# Nanobody substitutions against the minor tail protein

Target, the minor tail protein: MTTVTATVHDISGRPDDSHWTFSSDLREQDGVIITPRVVRVKPFNGELALTLPPGPVRVTHRQDRWLIDVPEEDSDLWDLIEAATD

Starting nanobody, numbered sequentially along the chain: EVQLVESGGGLVQPGGSLRLSCAASGFTFSFYRMSWVRQAPGKGLEWIGRIGTFGRTKYNPSLKSLVTISRDNSKNTLYLQMNSLRAEDTATYYCARILDFYHDNLDIWGQGTTVTVSS

Modelled complex:
């Protein structure tokens, strides 16, 4: 499990505590079935932290959608999103 | 009060090395990406690089071989290691807090620390 963190603010620079959704699809890895998971989280005072399994994760926040690759090492969410959009 | 204070600047000979520190207070340092920026006398701001909350870095390609950014979240401190310094690296060096990816803004800045590279 990988710890993922971020800070989130609205256009006015104030903390944005609206929901984030993280989901992984059903997949097979090394003979093991990995079941789908959907996690919805709210930041607290603009500070977001959660744990995610390594591998592909679909991220939704407001109107934005990304498919990120969660590594084994703990990571900043914006770094993972930036890597996915390059 | 949110505050960033740089230290470690001074006079250094060409070819020398220097490590700058940036002490952070008044916010949850471990949740913010951080940046270093410099300004040579009479020049504009030059972005050096940034570091994520868990230590992943990105650098200005023209400075990549000269600098290393690190952080110690337990000490609320950001670092800049500079090696093989040249006269053109003479500048005021600032640390800054990155607001978030959506706003790629440096919202809080330190007052800067001056590095002079001279023989």
């Amino acid at each position: 499990m990988t710890t993922v963190t971020a800070t989130v603010h609205d256009i006015s620079g104030r903390p944005d505590d609206s929901h984030w959704t993280f989901s992984s699809d059903l997949r097979e890895q090394d003979g093991v079935i990995i079941t789908p998971r959907v996690v919805r989280v709210k930041p607290f005072n603009g500070e977001l932290a959660l744990t995610l399994p390594p591998g592909p994760v679909r991220v939704t926040h407001r109107q934005d959608r990304w498919l990120i690759d969660v590594p084994e090492e703990d990571s900043d969410l914006w770094d993972l999103i930036e890597a996915a959009t390059d | 009060e949110v505050q960033l204070v740089e230290s470690g600047g001074g006079l250094v000979q060409p070819g020398g090395s220097l490590r700058l520190s940036c002490a952070a207070s008044g916010f949850t340092f471990s949740f913010y990406r951080m940046s270093w920026v410099r300004q040579a006398p009479g020049k504009g701001l030059e972005w050096i690089g940034r570091i994520g909350t868990f230590g992943r870095t990105k650098y200005n390609p023209s400075l990549k071989s000269l600098v290393t950014i690190s952080r110690d979240n337990s000490k609320n401190t950001l670092y800049l290691q500079m090696n093989s310094l040249r006269a053109e690296d003479t500048a005021t060096y600032y640390c800054a807090r990155i607001l978030d990816f959506y706003h790629d803004n440096l919202d809080i800045w330190g007052q800067g620390t001056t590095v002079t590279v001279s023989s």

All structures and binding effects here are computed predictions, not measurements.

## 1. Gly52 to Ser

Gly52, in the binder's CDR2, only grazes target Asp79. With serine there, the modelled interaction gets stronger, and the mutant becomes the incumbent. Ser52 hydrogen-bonds to Asp79 and rests against target Asp76, which gains a salt bridge with binder Arg33. A small hydroxyl seems to suit this acidic patch, outweighing the hydrogen bonds lost at binder Tyr102 and His103.

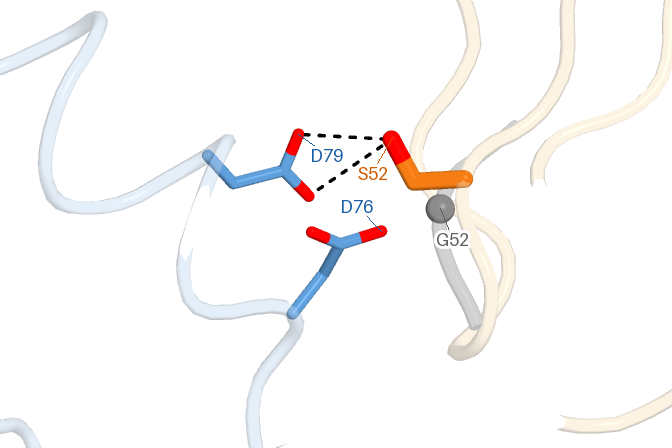
Gly52 to Ser beside target Asp76 and Asp79, with the old residue gray, the new one orange and the target's residues blue. These views use one predicted model apiece and draw its polar contacts as dashes; the discussion ignores those that don't recur across predictions.

## 2. Phe54 to Arg

The ring of CDR2's Phe54 lies against target Thr5, Asp74 and Ser75. Arginine is predicted to diminish binding sharply. The mutant cannot be placed reliably on the target, so its contacts are unknown. Nearby acidic groups apparently do not make a positive charge a substitute for the ring.

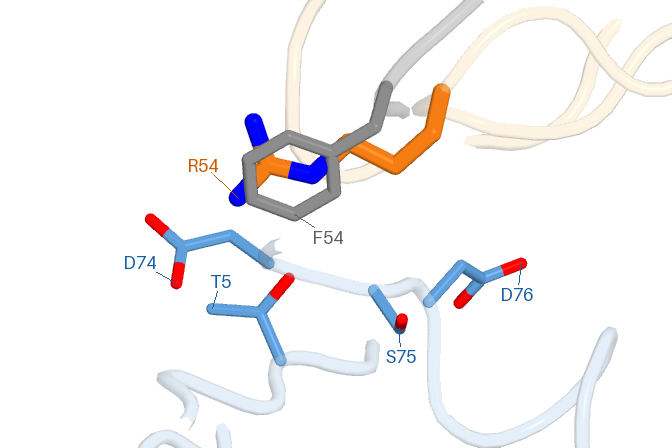
Phe54 to Arg, with target Thr5, Asp74, Ser75 and Asp76.

## 3. Leu99 to Tyr

In CDR3, Leu99 touches target His9, and its backbone hydrogen-bonds to target Thr7 and His9. The tyrosine mutant comes out behind in the prediction. Tyr99 contacts His9 and target Gly13 but loses the backbone bonds, perhaps because the larger ring displaces the loop.

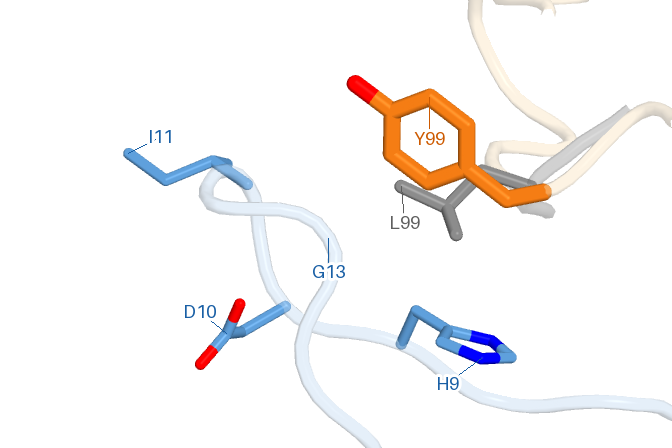
Leu99 to Tyr, with target His9, Asp10, Ile11 and Gly13.

## 4. Ser52 to His

Binder Ser52 sits against target Asp76 and hydrogen-bonds to Asp79. Histidine brings a large predicted loss. No dependable binding geometry emerges, but the ring is plausibly too bulky for a site that accepts glycine and serine.

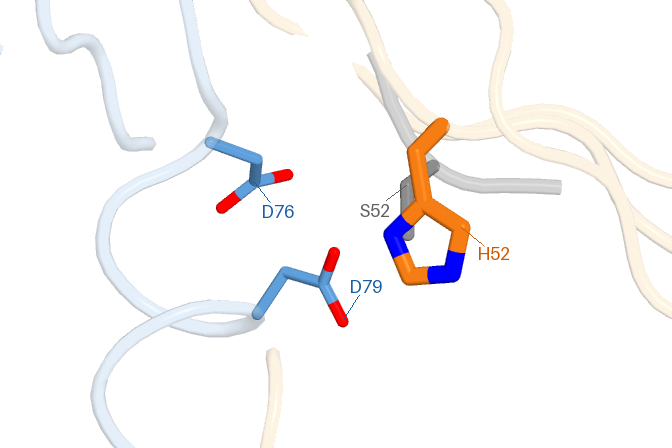
Ser52 to His, with target Asp76 and Asp79.

## 5. Arg50 to Lys

Arg50 of CDR2 forms a salt bridge with target Glu82. With lysine, the modelled interaction gets much weaker, and the binder's placement becomes uncertain. Since the charge is conserved, arginine's reach and its broad hydrogen-bonding guanidinium group may be what matter.

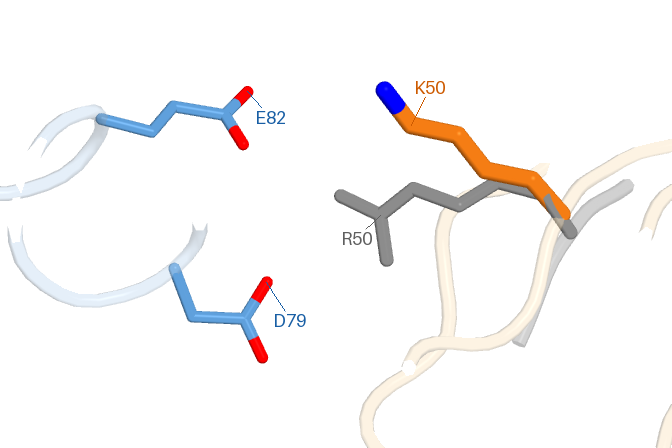
Arg50 to Lys, with target Asp79 and Glu82.

## 6. His103 to Asn

In the incumbent, CDR3's His103 makes no lasting contact with the target. Asparagine leaves predicted binding essentially unchanged and is not carried forward. It finds no stable partner either, which suggests that this side chain contributes little.

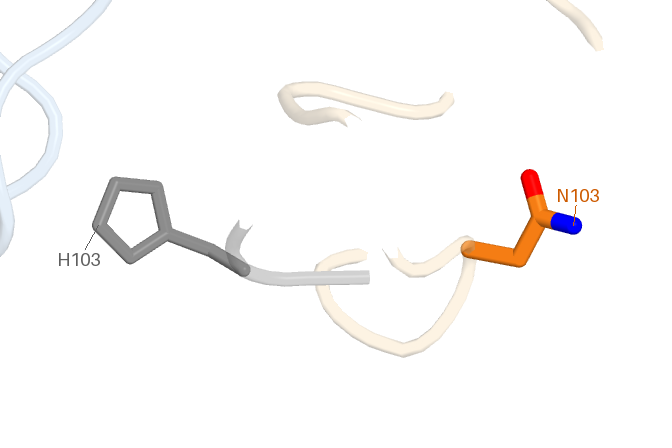
His103 to Asn, with the old binder overlaid on the new pose and no target residue near enough to draw.

## 7. Phe54 to Tyr and Tyr102 to Ile

Binder Phe54 covers target Thr5, Asp74 and Ser75, while Tyr102 in CDR3 leans on target Trp78. Tyrosine at 54 and isoleucine at 102 are together predicted to weaken binding. Tyr54 keeps the same partners, Ile102 scarcely reaches Trp78, and binder Leu99 loses its backbone hydrogen bonds. A shift in CDR3 could be responsible, though neither substitution is tested alone.

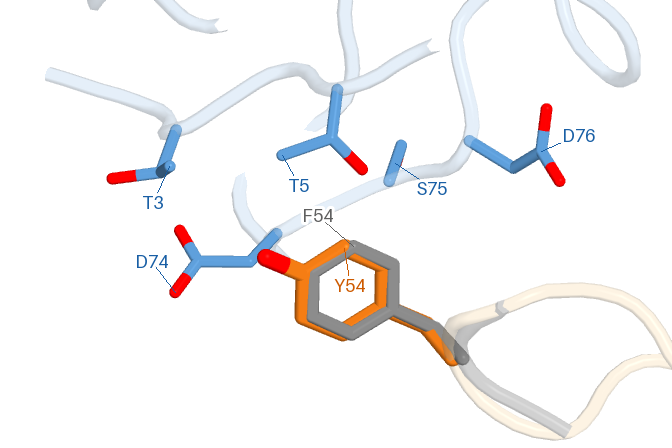
Phe54 to Tyr, with target Thr3, Thr5, Asp74, Ser75 and Asp76.

## 8. Thr53 to Ser

Thr53 in CDR2 hydrogen-bonds to target Thr5 and Asp76 and presses against the latter. Serine comes out ahead in the prediction and joins the incumbent. It keeps the side-chain and backbone bonds to Asp76 but adds nothing new, so the contacts do not explain the gain. Removing the methyl group may relieve crowding.

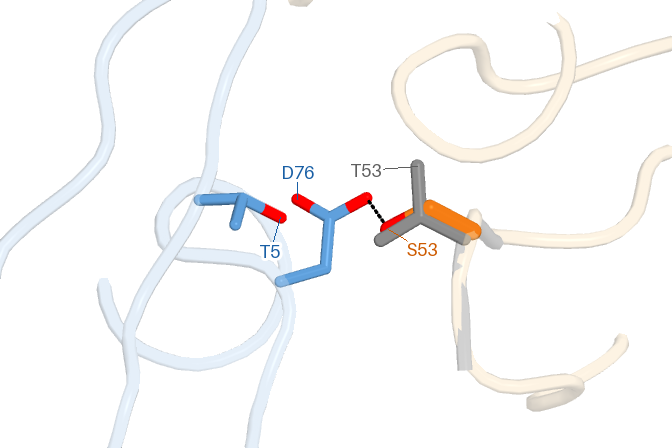
Thr53 to Ser, with target Thr5 and Asp76.

## 9. Tyr32 to Trp and Tyr102 to Gly

Tyr32 in CDR1 lies over target Thr7 and His9. Binder Tyr102 hydrogen-bonds to target Asp64 and touches Trp66 and Trp78. Substituting tryptophan and glycine, respectively, is predicted to boost binding greatly, and both are carried forward.

Trp32 covers the same residues with a broader ring, while Gly102 only brushes target Glu82. Binder Arg50 gains a salt bridge to target Asp79, and binder Asp100 a hydrogen bond to Thr7. The larger ring may fit better, or glycine may let CDR3 settle, but their contributions cannot be separated here.

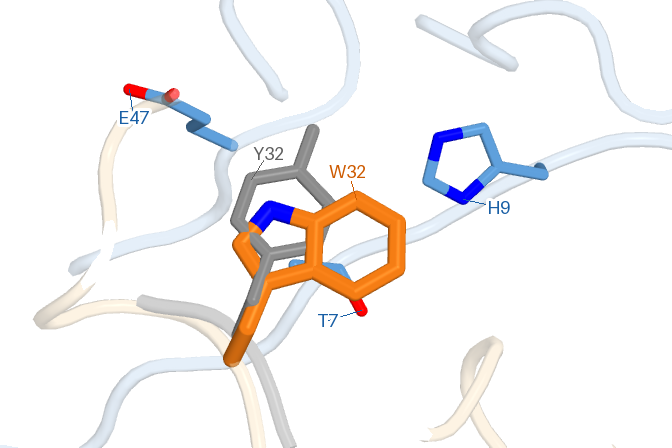
Tyr32 to Trp, with target Thr7, His9 and Glu47.

## 10. Leu99 to Ile

Binder Leu99 now contacts only target His9. Its isomer isoleucine gives a large predicted loss. Ile99 hardly meets His9, binder Asp100 loses its bond to the backbone of target Val8, and salt bridges break between binder Arg33 and target Asp76 and between binder Arg56 and target Glu73. Branching next to the backbone may distort CDR3 and unseat the binder.

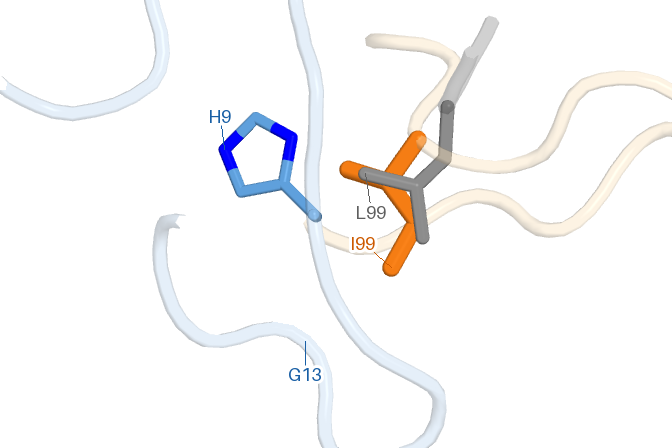
Leu99 to Ile, with target His9 and Gly13.

## 11. Ser53 to Lys

Binder Ser53 hydrogen-bonds to target Asp76. The modelled interaction gets weaker with lysine. Lys53 bonds to target Thr5 and lies alongside Asp76 without forming a salt bridge, while binder Thr28 loses its hold on target Glu47. The long side chain may nudge neighboring CDR1 out of position.

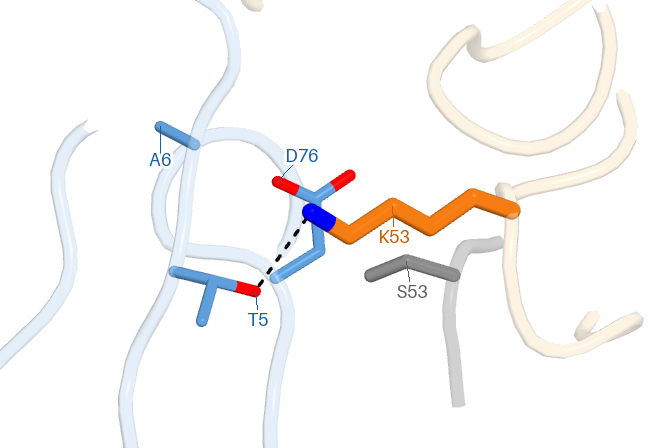
Ser53 to Lys, with target Thr5, Ala6 and Asp76.

## 12. Leu99 to Thr and Asp100 to Lys

Binder Leu99 touches target His9. Its CDR3 neighbor Asp100 hydrogen-bonds to target Thr7 and His9 and to the backbone of Val8 and His9, and also contacts target Trp78. With threonine at 99 and lysine at 100, the mutant comes out far behind in the prediction.

Thr99 still touches His9. Lys100 forms a salt bridge with target Glu82, but its hydrogen bonding to the strand is reduced to a backbone link with His9. The bridge probably cannot repay the lost network, although threonine may share the blame.

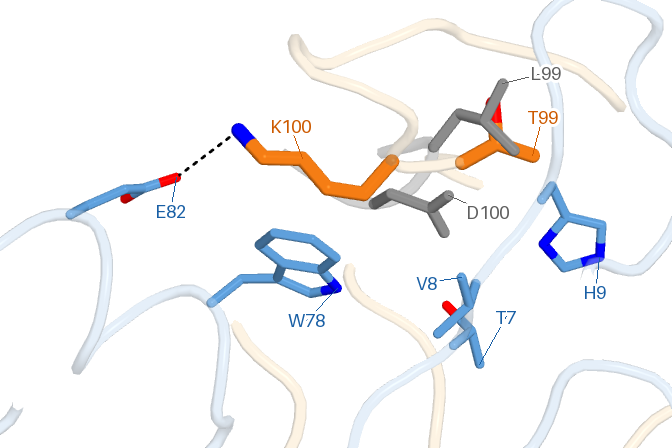
Asp100 to Lys and Leu99 to Thr, with target Thr7, Val8, His9, Trp78 and Glu82.

## 13. Asp100 to Ala

Binder Asp100 bonds along the target strand from Thr7 to His9. Trimming it to alanine is predicted to weaken binding severely. Ala100 makes only glancing contacts and no hydrogen bonds, which points to the carboxylate as an anchor for CDR3.

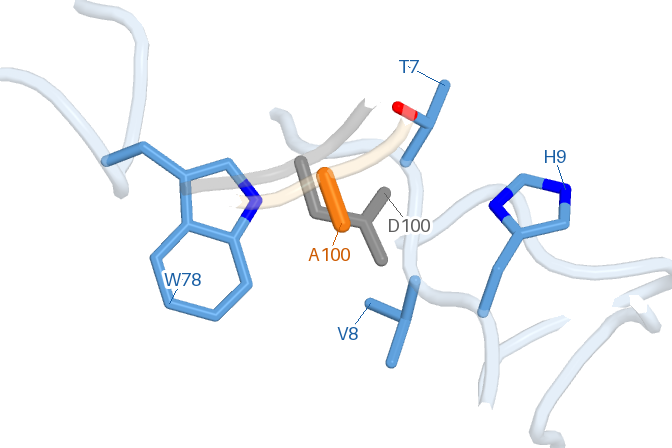
Asp100 to Ala, with target Thr7, Val8, His9 and Trp78.

## 14. Asp100 to His

Histidine replaces the same binder aspartate, between the target's strand and Trp78. The result is a predicted loss. His100 still touches Trp78 but makes no bonds to the strand, and binder Phe101 leaves target Trp78 and Glu82 for Asp10 and Ile11. The ring seems to fill space that alanine leaves empty without reproducing the carboxylate's hydrogen bonds.

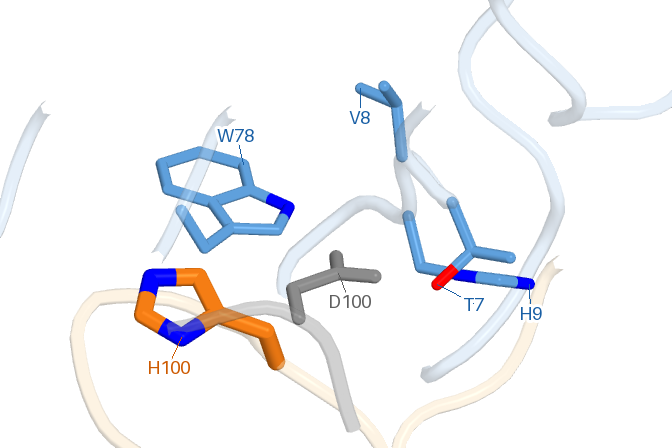
Asp100 to His, with target Thr7, Val8, His9 and Trp78.

## 15. Phe54 to Ile and Leu99 to Lys

Binder Phe54 spans target Thr5, Asp74 and Ser75, and binder Leu99 meets target His9. With isoleucine and lysine in their places, the modelled interaction gets much weaker. Ile54 reaches only Ser75, whereas Lys99 keeps His9 and adds a hydrogen bond to the backbone of target Gly13. Losing the flat ring is a plausible cause, but lysine's effect is not isolated.

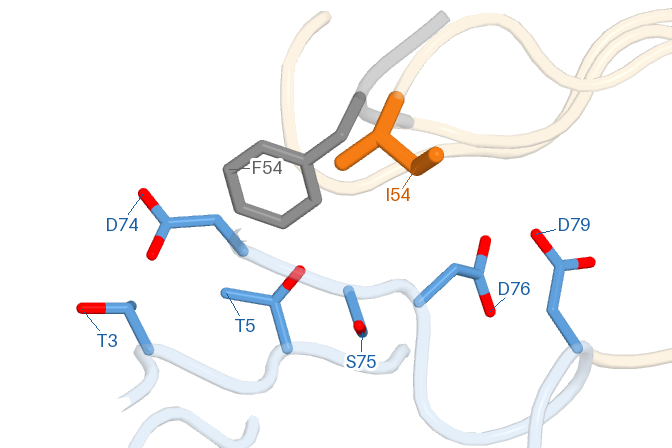
Phe54 to Ile, with target residues including Thr5, Asp74 and Ser75.

## 16. Gly102 to His

Binder Gly102 makes only faint contact with target Glu82. Histidine is predicted to diminish binding greatly. His102 finds no consistent partner, and binder Asp100 no longer nestles against target His9 and Trp78. Glycine's small size or backbone freedom probably helps seat the rest of the loop.

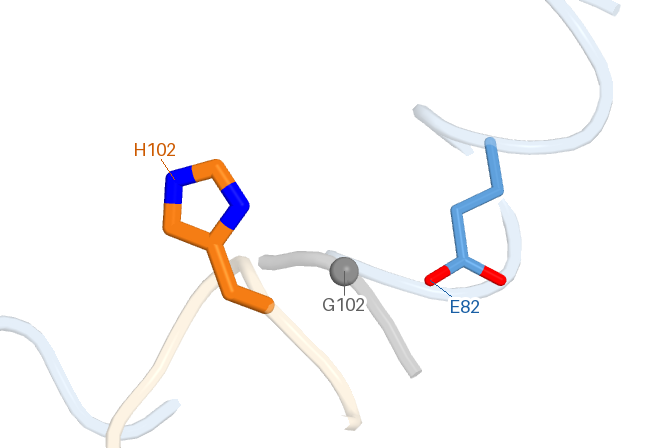
Gly102 to His, with target Glu82.

## The final design and what the target wants

The best design overall is mutant 9, which carries Tyr32 to Trp, Gly52 to Ser, Thr53 to Ser and Tyr102 to Gly. It comes out far ahead of the starting nanobody in the prediction, and its interface is modelled with confidence.

Final sequence: EVQLVESGGGLVQPGGSLRLSCAASGFTFSFWRMSWVRQAPGKGLEWIGRISSFGRTKYNPSLKSLVTISRDNSKNTLYLQMNSLRAEDTATYYCARILDFGHDNLDIWGQGTTVTVSS

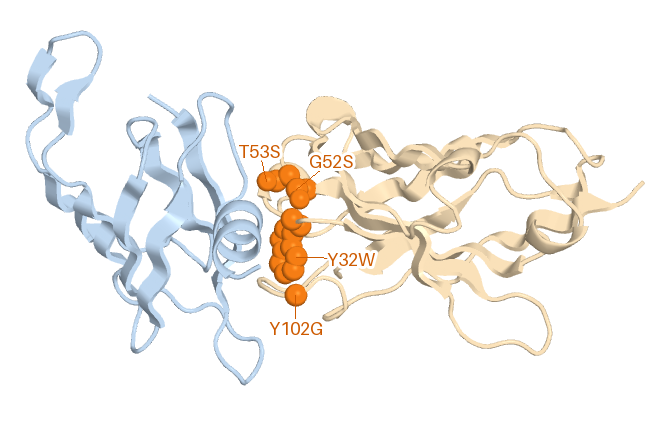
The final complex, with the target pale blue, the binder pale orange and the substituted side chains as orange spheres.

Against the target's acidic patch of Asp76, Asp79 and Glu82, the predictions favor salt bridges from binder Arg33 and Arg50, supported by small hydrogen-bonding serines at 52 and 53. Against the target's Thr5 to His9 strand, they favor aspartate at binder position 100 for its hydrogen bonds, leucine at 99 and phenylalanine at 54. Tryptophan at 32 and glycine at 102 are favored as a pair. Binder Thr28, Phe31, Arg56 and Phe101 also contact the target, though, like Arg33, they are never substituted.

The predictions disfavor bulk at binder positions 52 and 53, lysine at 50, isoleucine or tyrosine at 99, histidine at 102, and every replacement tried for Asp100. Although the site is acidic, each mutant that adds a lysine or arginine at a new position comes out behind, suggesting that shape and hydrogen-bond geometry count for more than extra positive charge.